The target is a phage-related regulatory protein from Clostridioides.

Target sequence: MTEDSTYKNPESIHEIIIRKLNSESGKNFKADLSITKALIDKRLKEGYSLEDFYKVIEAKVRRWRYTDMEIYIEPTILFGYEFESYLNEESSLSACNYGDMCYEDMY

Starting minibinder sequence: GIDPRRAARHFIKLIIEFLEIFDDLEDFEEAVEVLEKQLDELIEKMKKSSKAKSEERKKFLETMETLYQLFKEFSNGDNPEEFKSFLKSLLQ

Folding the sequences together gives this model.
């Protein structure tokens, strides 16, 4: 009887995103690292949503986990320079047409 | 082993993005430490995969170690915009 069961502190969006990444990848990334929070905040300011983060996480973890590319499953890589690119790969087959980035990221 | 060209491109993109968010970091020293550890892991992974081809991978690793050294020097207060532009040119 030490606490009110109807009271819940909502997780931050950073915690929600990193929990999803950890769940999919089996890794244990921390949500409170300065670089991770700054990258997530930058994508949010650019107009991307929580759903967009989930799409990138699911696609890249599925593609890279249990392969030599597992080293790339990192918040700095997934939420960094290529975030929009990774998101567009998930939502469009035409993104792989003649584009340089598609071929690089498929292997 | 991982493809050295792909690994090097990720290495460069990590540095570019760090320079993009430089002013927004709550704890700069923490962020540098995290990035350096990650860059070290990429270099070590590339070294292990170099058993496949020696000469081209050797030059590649030397270039990446040079870029890493330049990153360490820039993290101490150099002009990040010029360095960032140079790095972007390497991706093209």
């Amino acid at each position: 009887m030490t606490e009110d069961s109807t009271y819940k502190n909502p997780e931050s969006i950073h915690e929600i995103i990193i929990r999803k990444l950890n769940s999919e990848s089996g890794k244990n990334f921390k949500a409170d690292l300065s670089i991770t929070k700054a990258l997530i905040d930058k994508r949010l300011k650019e107009g991307y949503s929580l759903e967009d983060f989930y799409k990138v996480i699911e696609a890249k973890v599925r593609r890279w986990r249990y392969t030599d590319m597992e080293i790339y499953i990192e918040p700095t890589i997934l939420f960094g320079y290529e975030f929009e690119s990774y998101l567009n790969e998930e939502s469009s087959l035409s993104a792989c047409n003649y584009g340089d980035m598609c071929y690089e990221d498929m292997y | 082993g991982i493809d050295p060209r792909r690994a090097a491109r990720h290495f460069i993109k990590l540095i570019i993005e760090f320079l993009e968010i430089f002013d927004d970091l709550e704890d700069f020293e923490e962020a540098v430490e995290v990035l350096e550890k990650q860059l070290d892991e990429l270099i070590e992974k590339m070294k292990k995969s170099s058993k496949a081809k020696s000469e081209e991978r050797k030059k590649f690793l030397e270039t990446m170690e040079t870029l890493y050294q330049l990153f360490k020097e820039f993290s101490n207060g150099d002009n990040p915009e010029e360095f960032k532009s140079f790095l972007k040119s390497l991706l093209q």

All structures and outcomes here come from computational prediction, and none has been measured in an experiment.

The first trial, L25D/E26D, alters the loop between binder helices 1 and 2, where L25 packs on target I35 and E26 forms a salt bridge with target K37. The variant is predicted to bind far worse than the starting design, which remains the template, our best design so far. No reliable pose emerges, but a charge beside hydrophobic I35 and a shorter reach toward K37 are both plausible costs.

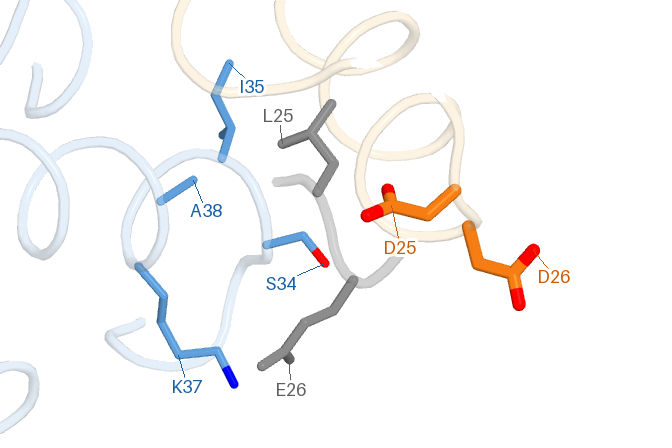
L25D/E26D laid onto the earlier pose near target S34, I35, K37 and A38, with old side chains gray, new ones orange and target residues blue. These views use one predicted model apiece and draw its polar contacts as dashes; the text follows the consensus of the predictions, so the two can differ.

Next comes L14M/L35Q/K45Q. In binder helix 1, L14 rests on target T76 and I77, while L35 and K45 of helix 2 touch target I35 and I71, respectively. This comes out behind in the prediction. Both glutamines keep their partners, but M14 retains only I77. Thinner packing there, or a polar amide against target I35, may be responsible.

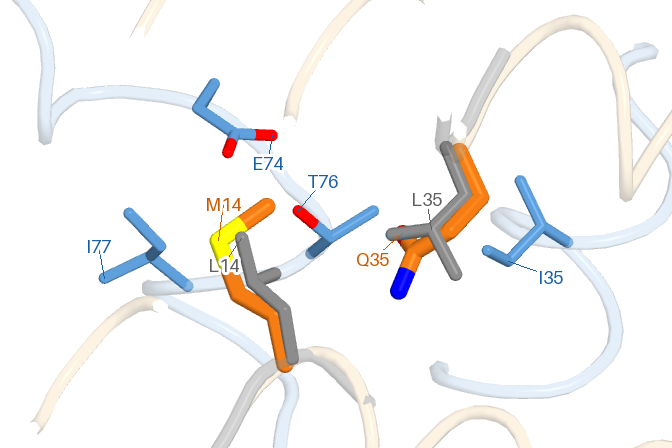
L14M and L35Q with target I35, E74, T76 and I77.

In R6Y/K13R/A31M, binder R6 starts out against target Y72, E104 and Y107, hydrogen bonding to the backbone of the latter two. K13 pairs with target E82 and E104, and A31 touches target I35. The trial scores far below the template. Y6 lies on target D68, M69 and Y72, R13 trades the salt bridges for a hydrogen bond to target Y86, and M31 stays on I35. Losing those polar anchors probably hurts.

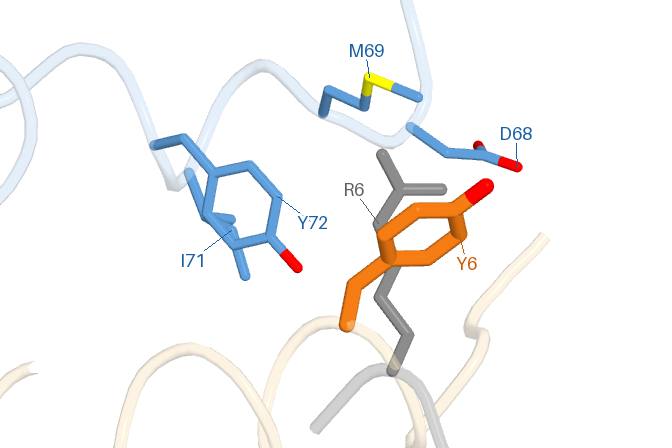
R6Y with target D68, M69, I71 and Y72, the old binder laid onto the new pose.

D27I/A31G/Q38L replaces binder D27, whose backbone hydrogen bonds to target S34, along with A31 on target I35 and Q38, which packs on target E74 and T76 and hydrogen bonds to T76. Predicted binding is much weaker. I27 packs on S34 and I35 without the hydrogen bond, while G31 and L38 only graze the target. Leucine cannot reproduce the bond to T76, and glycine may also loosen helix 2.

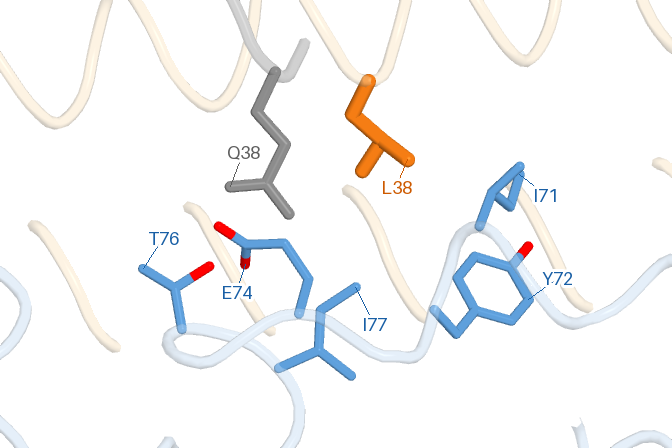
Q38L with target I71, Y72, E74, T76 and I77.

H10L/E17W changes helix 1, where H10 lies on target Y72, and E17 packs on target L39, G80 and Y81 while pairing with target R43. The variant is predicted to bind worse. L10 keeps Y72, and W17 keeps the packing and adds target K42, but the salt bridge is gone. A carboxylate likely suits this basic patch better than a large ring.

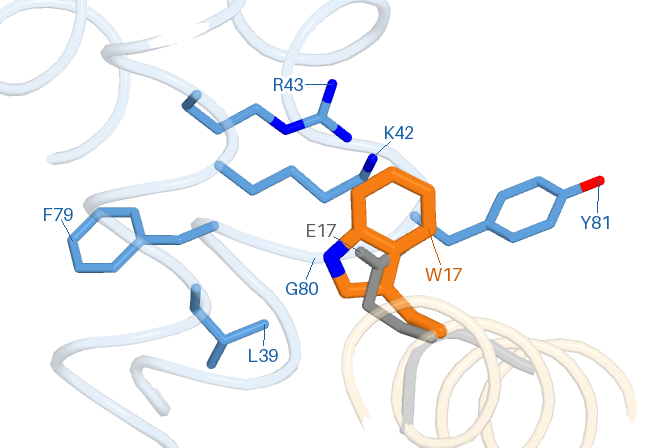
E17W with target L39, K42, R43, F79, G80 and Y81.

G1S/S49D involves the binder's first residue, whose backbone hydrogen bonds to target D68, and a loop serine with no steady target contact. It comes out ahead in the prediction and becomes the template. S1 makes the same backbone bond and D49 stays clear of the target, so the contacts do not explain the gain.

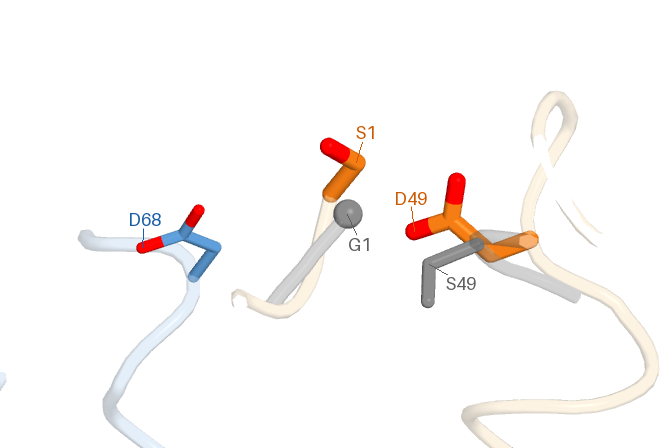
G1S/S49D, with target D68 drawn.

On this template, R6F/A7F/L35Y replaces R6, now packed on target M69, Y72 and Y107 and bonded to the Y107 backbone. It also replaces A7, whose backbone bonds to Y72, and L35, which brushes target I35. The prediction puts it far behind. Both phenylalanines pack on Y72 and binder Y35 reaches target I35 and T76, but the two hydrogen bonds and the packing on Y107 disappear. The added aromatic surface apparently cannot make up for them.

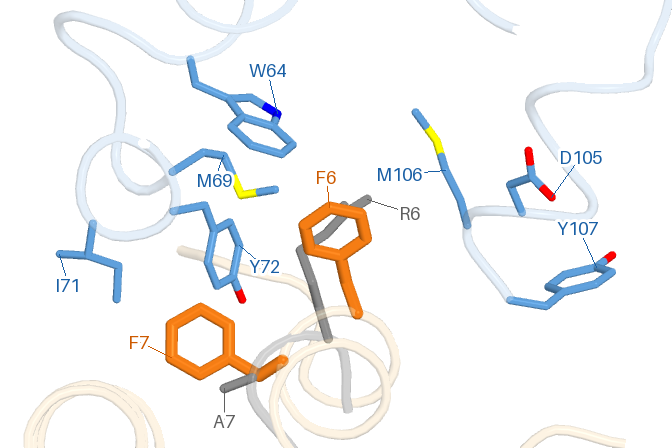
R6F and A7F with target W64, M69, I71, Y72, D105, M106 and Y107.

F18I/Q38L combines a mutation in helix 1, where F18 lightly touches target I35, with replacement of the glutamine bonded to target T76. It is predicted to bind much more weakly. I18 packs on I35 and L38 on target I71, but the T76 bond goes, as does the contact between binder L14 and target I77. That bond is again a suspect, though removing F18 could also disturb the binder's own packing.

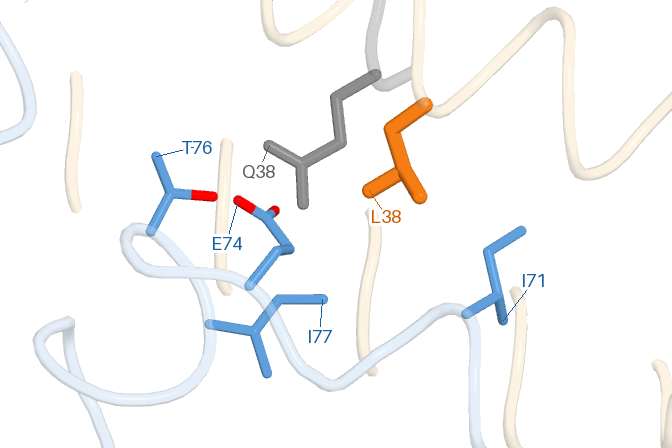
Q38L with target I71, E74, T76 and I77.

R6Y/R9E/L35E takes away R6, with its bond to target Y107, plus R9, which has no steady contact, and L35, at the edge of target I35. This scores far below the template and yields no trustworthy pose. One possible cause is electrostatic: helix 1 loses two positive charges and gains a negative one near an acidic part of the target.

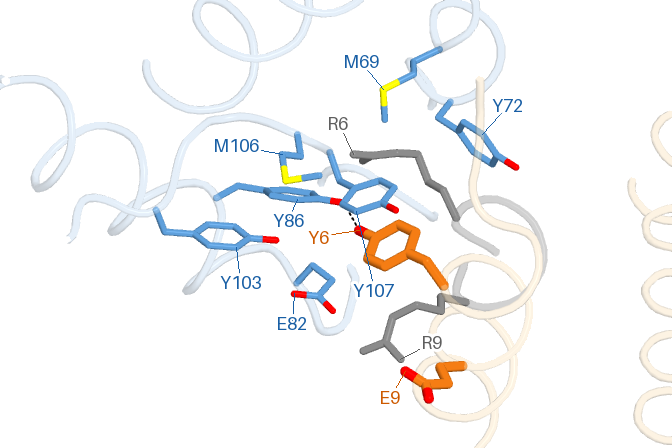
R6Y and R9E with target M69, Y72, E82, Y86, Y103, M106 and Y107.

In Q38L/L67N, the glutamine on target E74 and T76 changes together with L67, a helix 3 residue with no steady target contact. Predicted binding is far worse. L38 packs on target E74 and I77 with no bond to T76, and N67 stays off the interface. This points more directly at Q38, although asparagine at 67 might weaken the binder's fold.

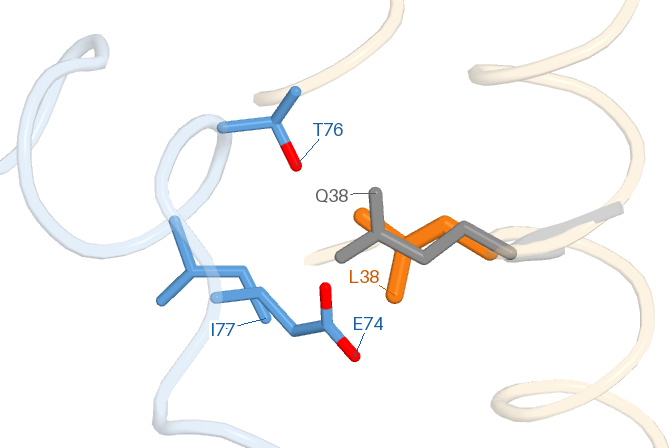
Q38L with target E74, T76 and I77.

S1L/I16F/E41M alters binder S1, bonded to target D68, I16, packed on target Y81, and E41, which sits near the like charge of target E74. The variant falls far behind in the prediction. L1 and M41 only skim their partners, and both F16 and binder L91 lose hold of Y81. Any relief of repulsion seems outweighed by the losses at D68 and Y81.

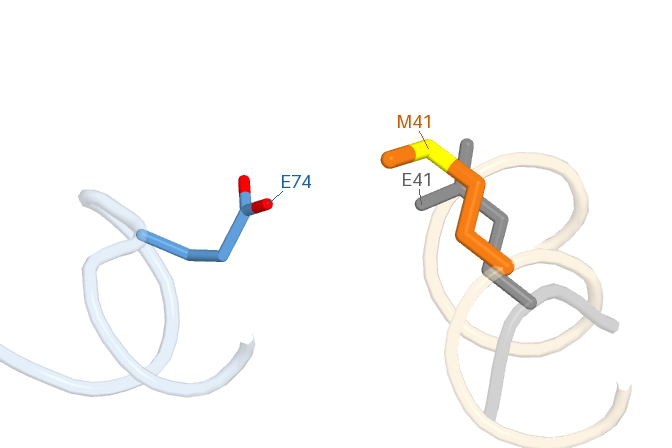
E41M with target E74.

R9K/E26K/Q38L makes a conservative swap at the noncontacting R9, reverses the charge that pairs with target K37, and replaces the glutamine bonded to target T76. It is predicted to bind far more weakly. K9 still has no steady partner, K26 merely brushes target S34, and L38 lies on target I77. Losing both the salt bridge and the hydrogen bond is the likely cost.

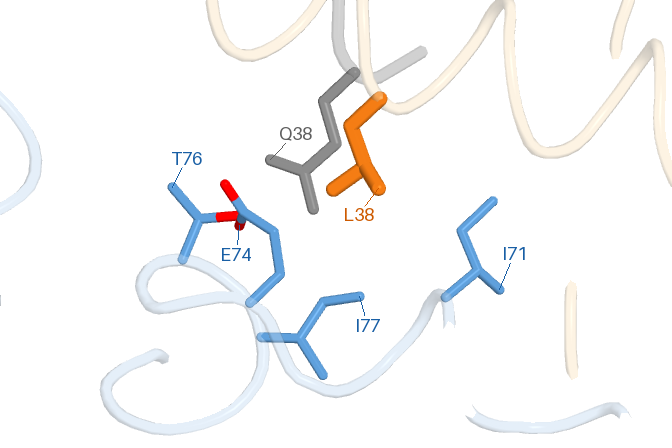
Q38L with target I71, E74, T76 and I77.

R6H/H10V/V34T changes R6 on target M69, Y72 and Y107, H10 on target Y72 and I77, and V34 on target L33 and I35. The trial scores above the template and takes its place. H6 hydrogen bonds to Y72 while packing on both tyrosines, V10 keeps its predecessor's partners, and T34 keeps I35. Histidine may fit because it offers a compact, polar ring and retains Y107, which tyrosine and phenylalanine at this position were not seen to do. Still, none of the three mutations can be credited alone.

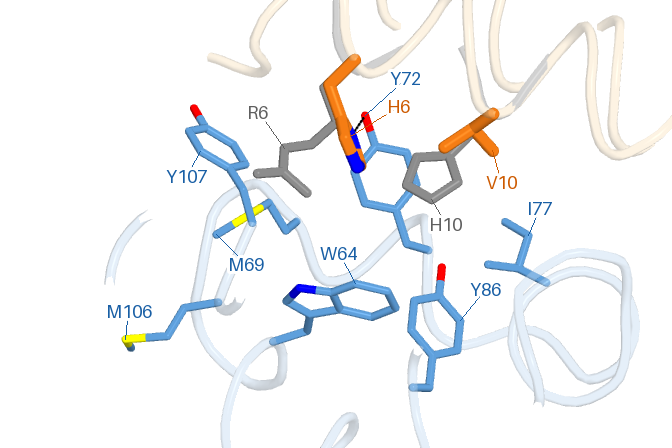
R6H and H10V with target W64, M69, Y72, I77, Y86, M106 and Y107.

L14F/E30M replaces the leucine on target T76 and I77 and a helix 2 glutamate that packs on target L33 and hydrogen bonds to both the side chain and backbone of target S34. It is predicted to bind worse. F14 touches target I35 and T76 but leaves I77, and M30 keeps only L33. Methionine cannot accept those bonds as a carboxylate does, and phenylalanine, like methionine earlier, seems a poorer fit than leucine at 14.

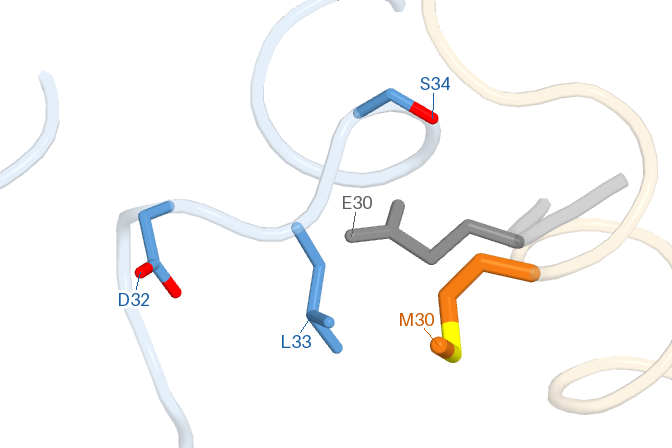
E30M with target D32, L33 and S34.

In I21V/E41K/S54T, binder I21 starts on target A38 and L39, E41 lies near target E74, and the loop residue S54 has no steady contact. Predicted binding is about the same, and the template stands. V21 keeps both partners and adds target K42, T54 stays clear, and K41 packs on target I71 and forms a salt bridge with E74. That pairing may be worth little, or the other mutations may offset it.

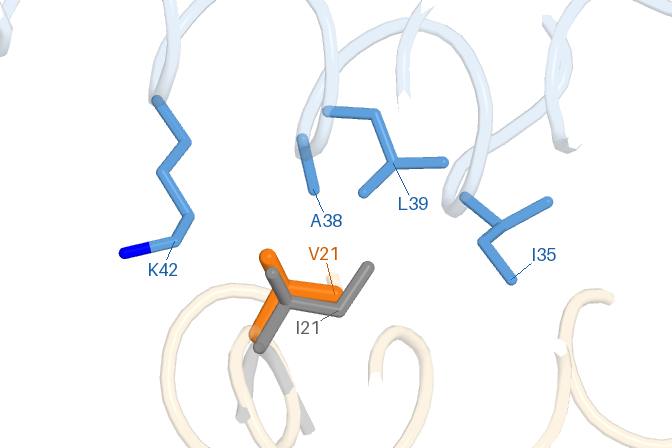
I21V with target I35, A38, L39 and K42.

I21V/D27I/P80G again shortens the side chain on target A38 and L39, and also replaces D27, backbone-bonded to target S34, and the noncontacting P80 of helix 4. This one comes out behind in the prediction. V21 packs as in the previous trial, I27 keeps the backbone bond, and G80 remains off the interface. The contacts offer no explanation, though altered loop or helix stability might.

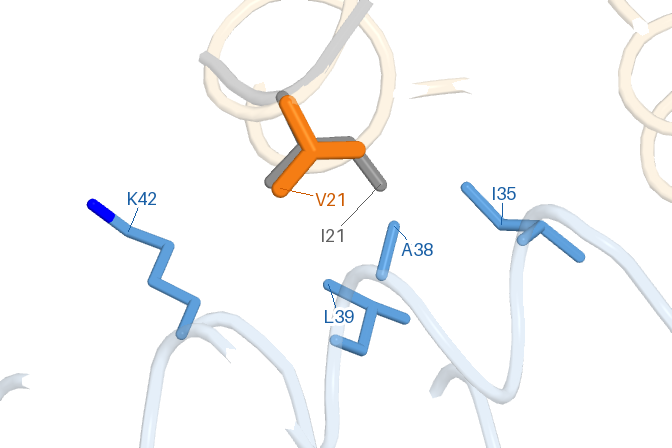
I21V with target I35, A38, L39 and K42.

S1H/T34I/K45Y changes the binder residues that touch target D68, I35 and I71, respectively. It scores below the template. H1 and Y45 add hydrogen bonds to D68 and I34 adds packing on target L33, but binder E30 loses its bond to the target S34 side chain and binder L42 leaves I71. The larger residues may gain their contacts by displacing their neighbors.

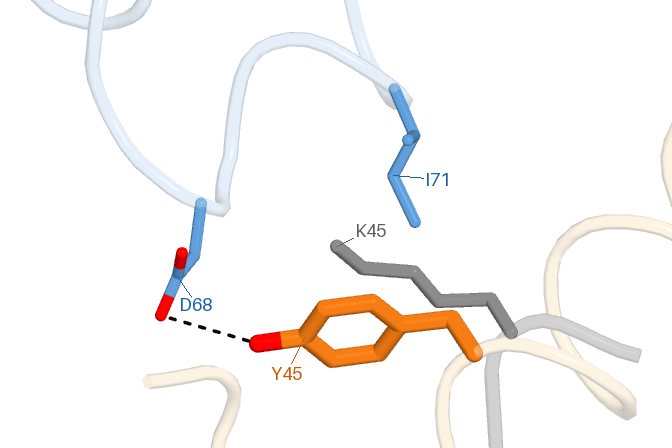
K45Y with target D68 and I71.

The best design overall carries G1S/R6H/H10V/V34T/S49D. It is predicted to bind better than the starting design, with a confidently modelled interface.

Final sequence: SIDPRHAARVFIKLIIEFLEIFDDLEDFEEAVETLEKQLDELIEKMKKDSKAKSEERKKFLETMETLYQLFKEFSNGDNPEEFKSFLKSLLQ

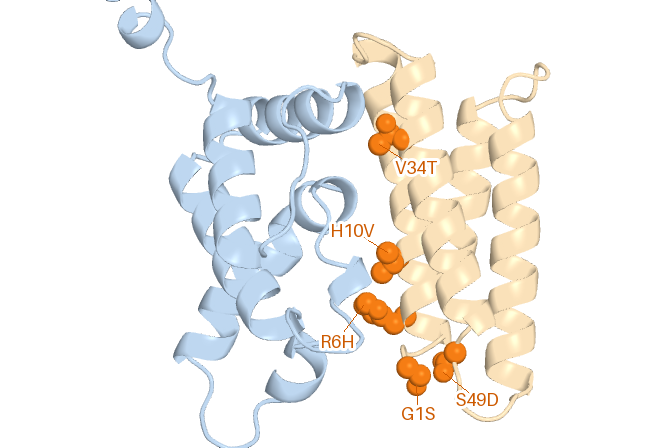
The final complex, with the target pale blue, the binder pale orange and side chains that differ from the start as orange spheres.

The predictions favor a binder that combines modest hydrophobic side chains with well-placed polar ones. Along binder helix 1, that means histidine at 6 against target Y72 and Y107, valine at 10 on target Y72 and I77, leucine at 14 on target T76 and I77, and isoleucine at 16 on target Y81. Isoleucine, or perhaps valine, at 21 covers target A38 and L39, while binder L25 and T34 cover target I35, and binder L42 and K45 cover target I71.

The favored polar links run from binder K13 to target E82, E17 to target R43, E26 to target K37, E30 to target S34, and Q38 to target T76. Backbone bonds from binder positions 1 and 27 hold target D68 and S34.

The clearest things to avoid are leucine at 38 and tyrosine or phenylalanine at 6, which appear only in variants predicted to bind far worse. Replacing the charged anchors or adding bulk for extra contact also tends to score poorly. Because every mutation came with others, these preferences are inferences, firmest where the same pattern recurs.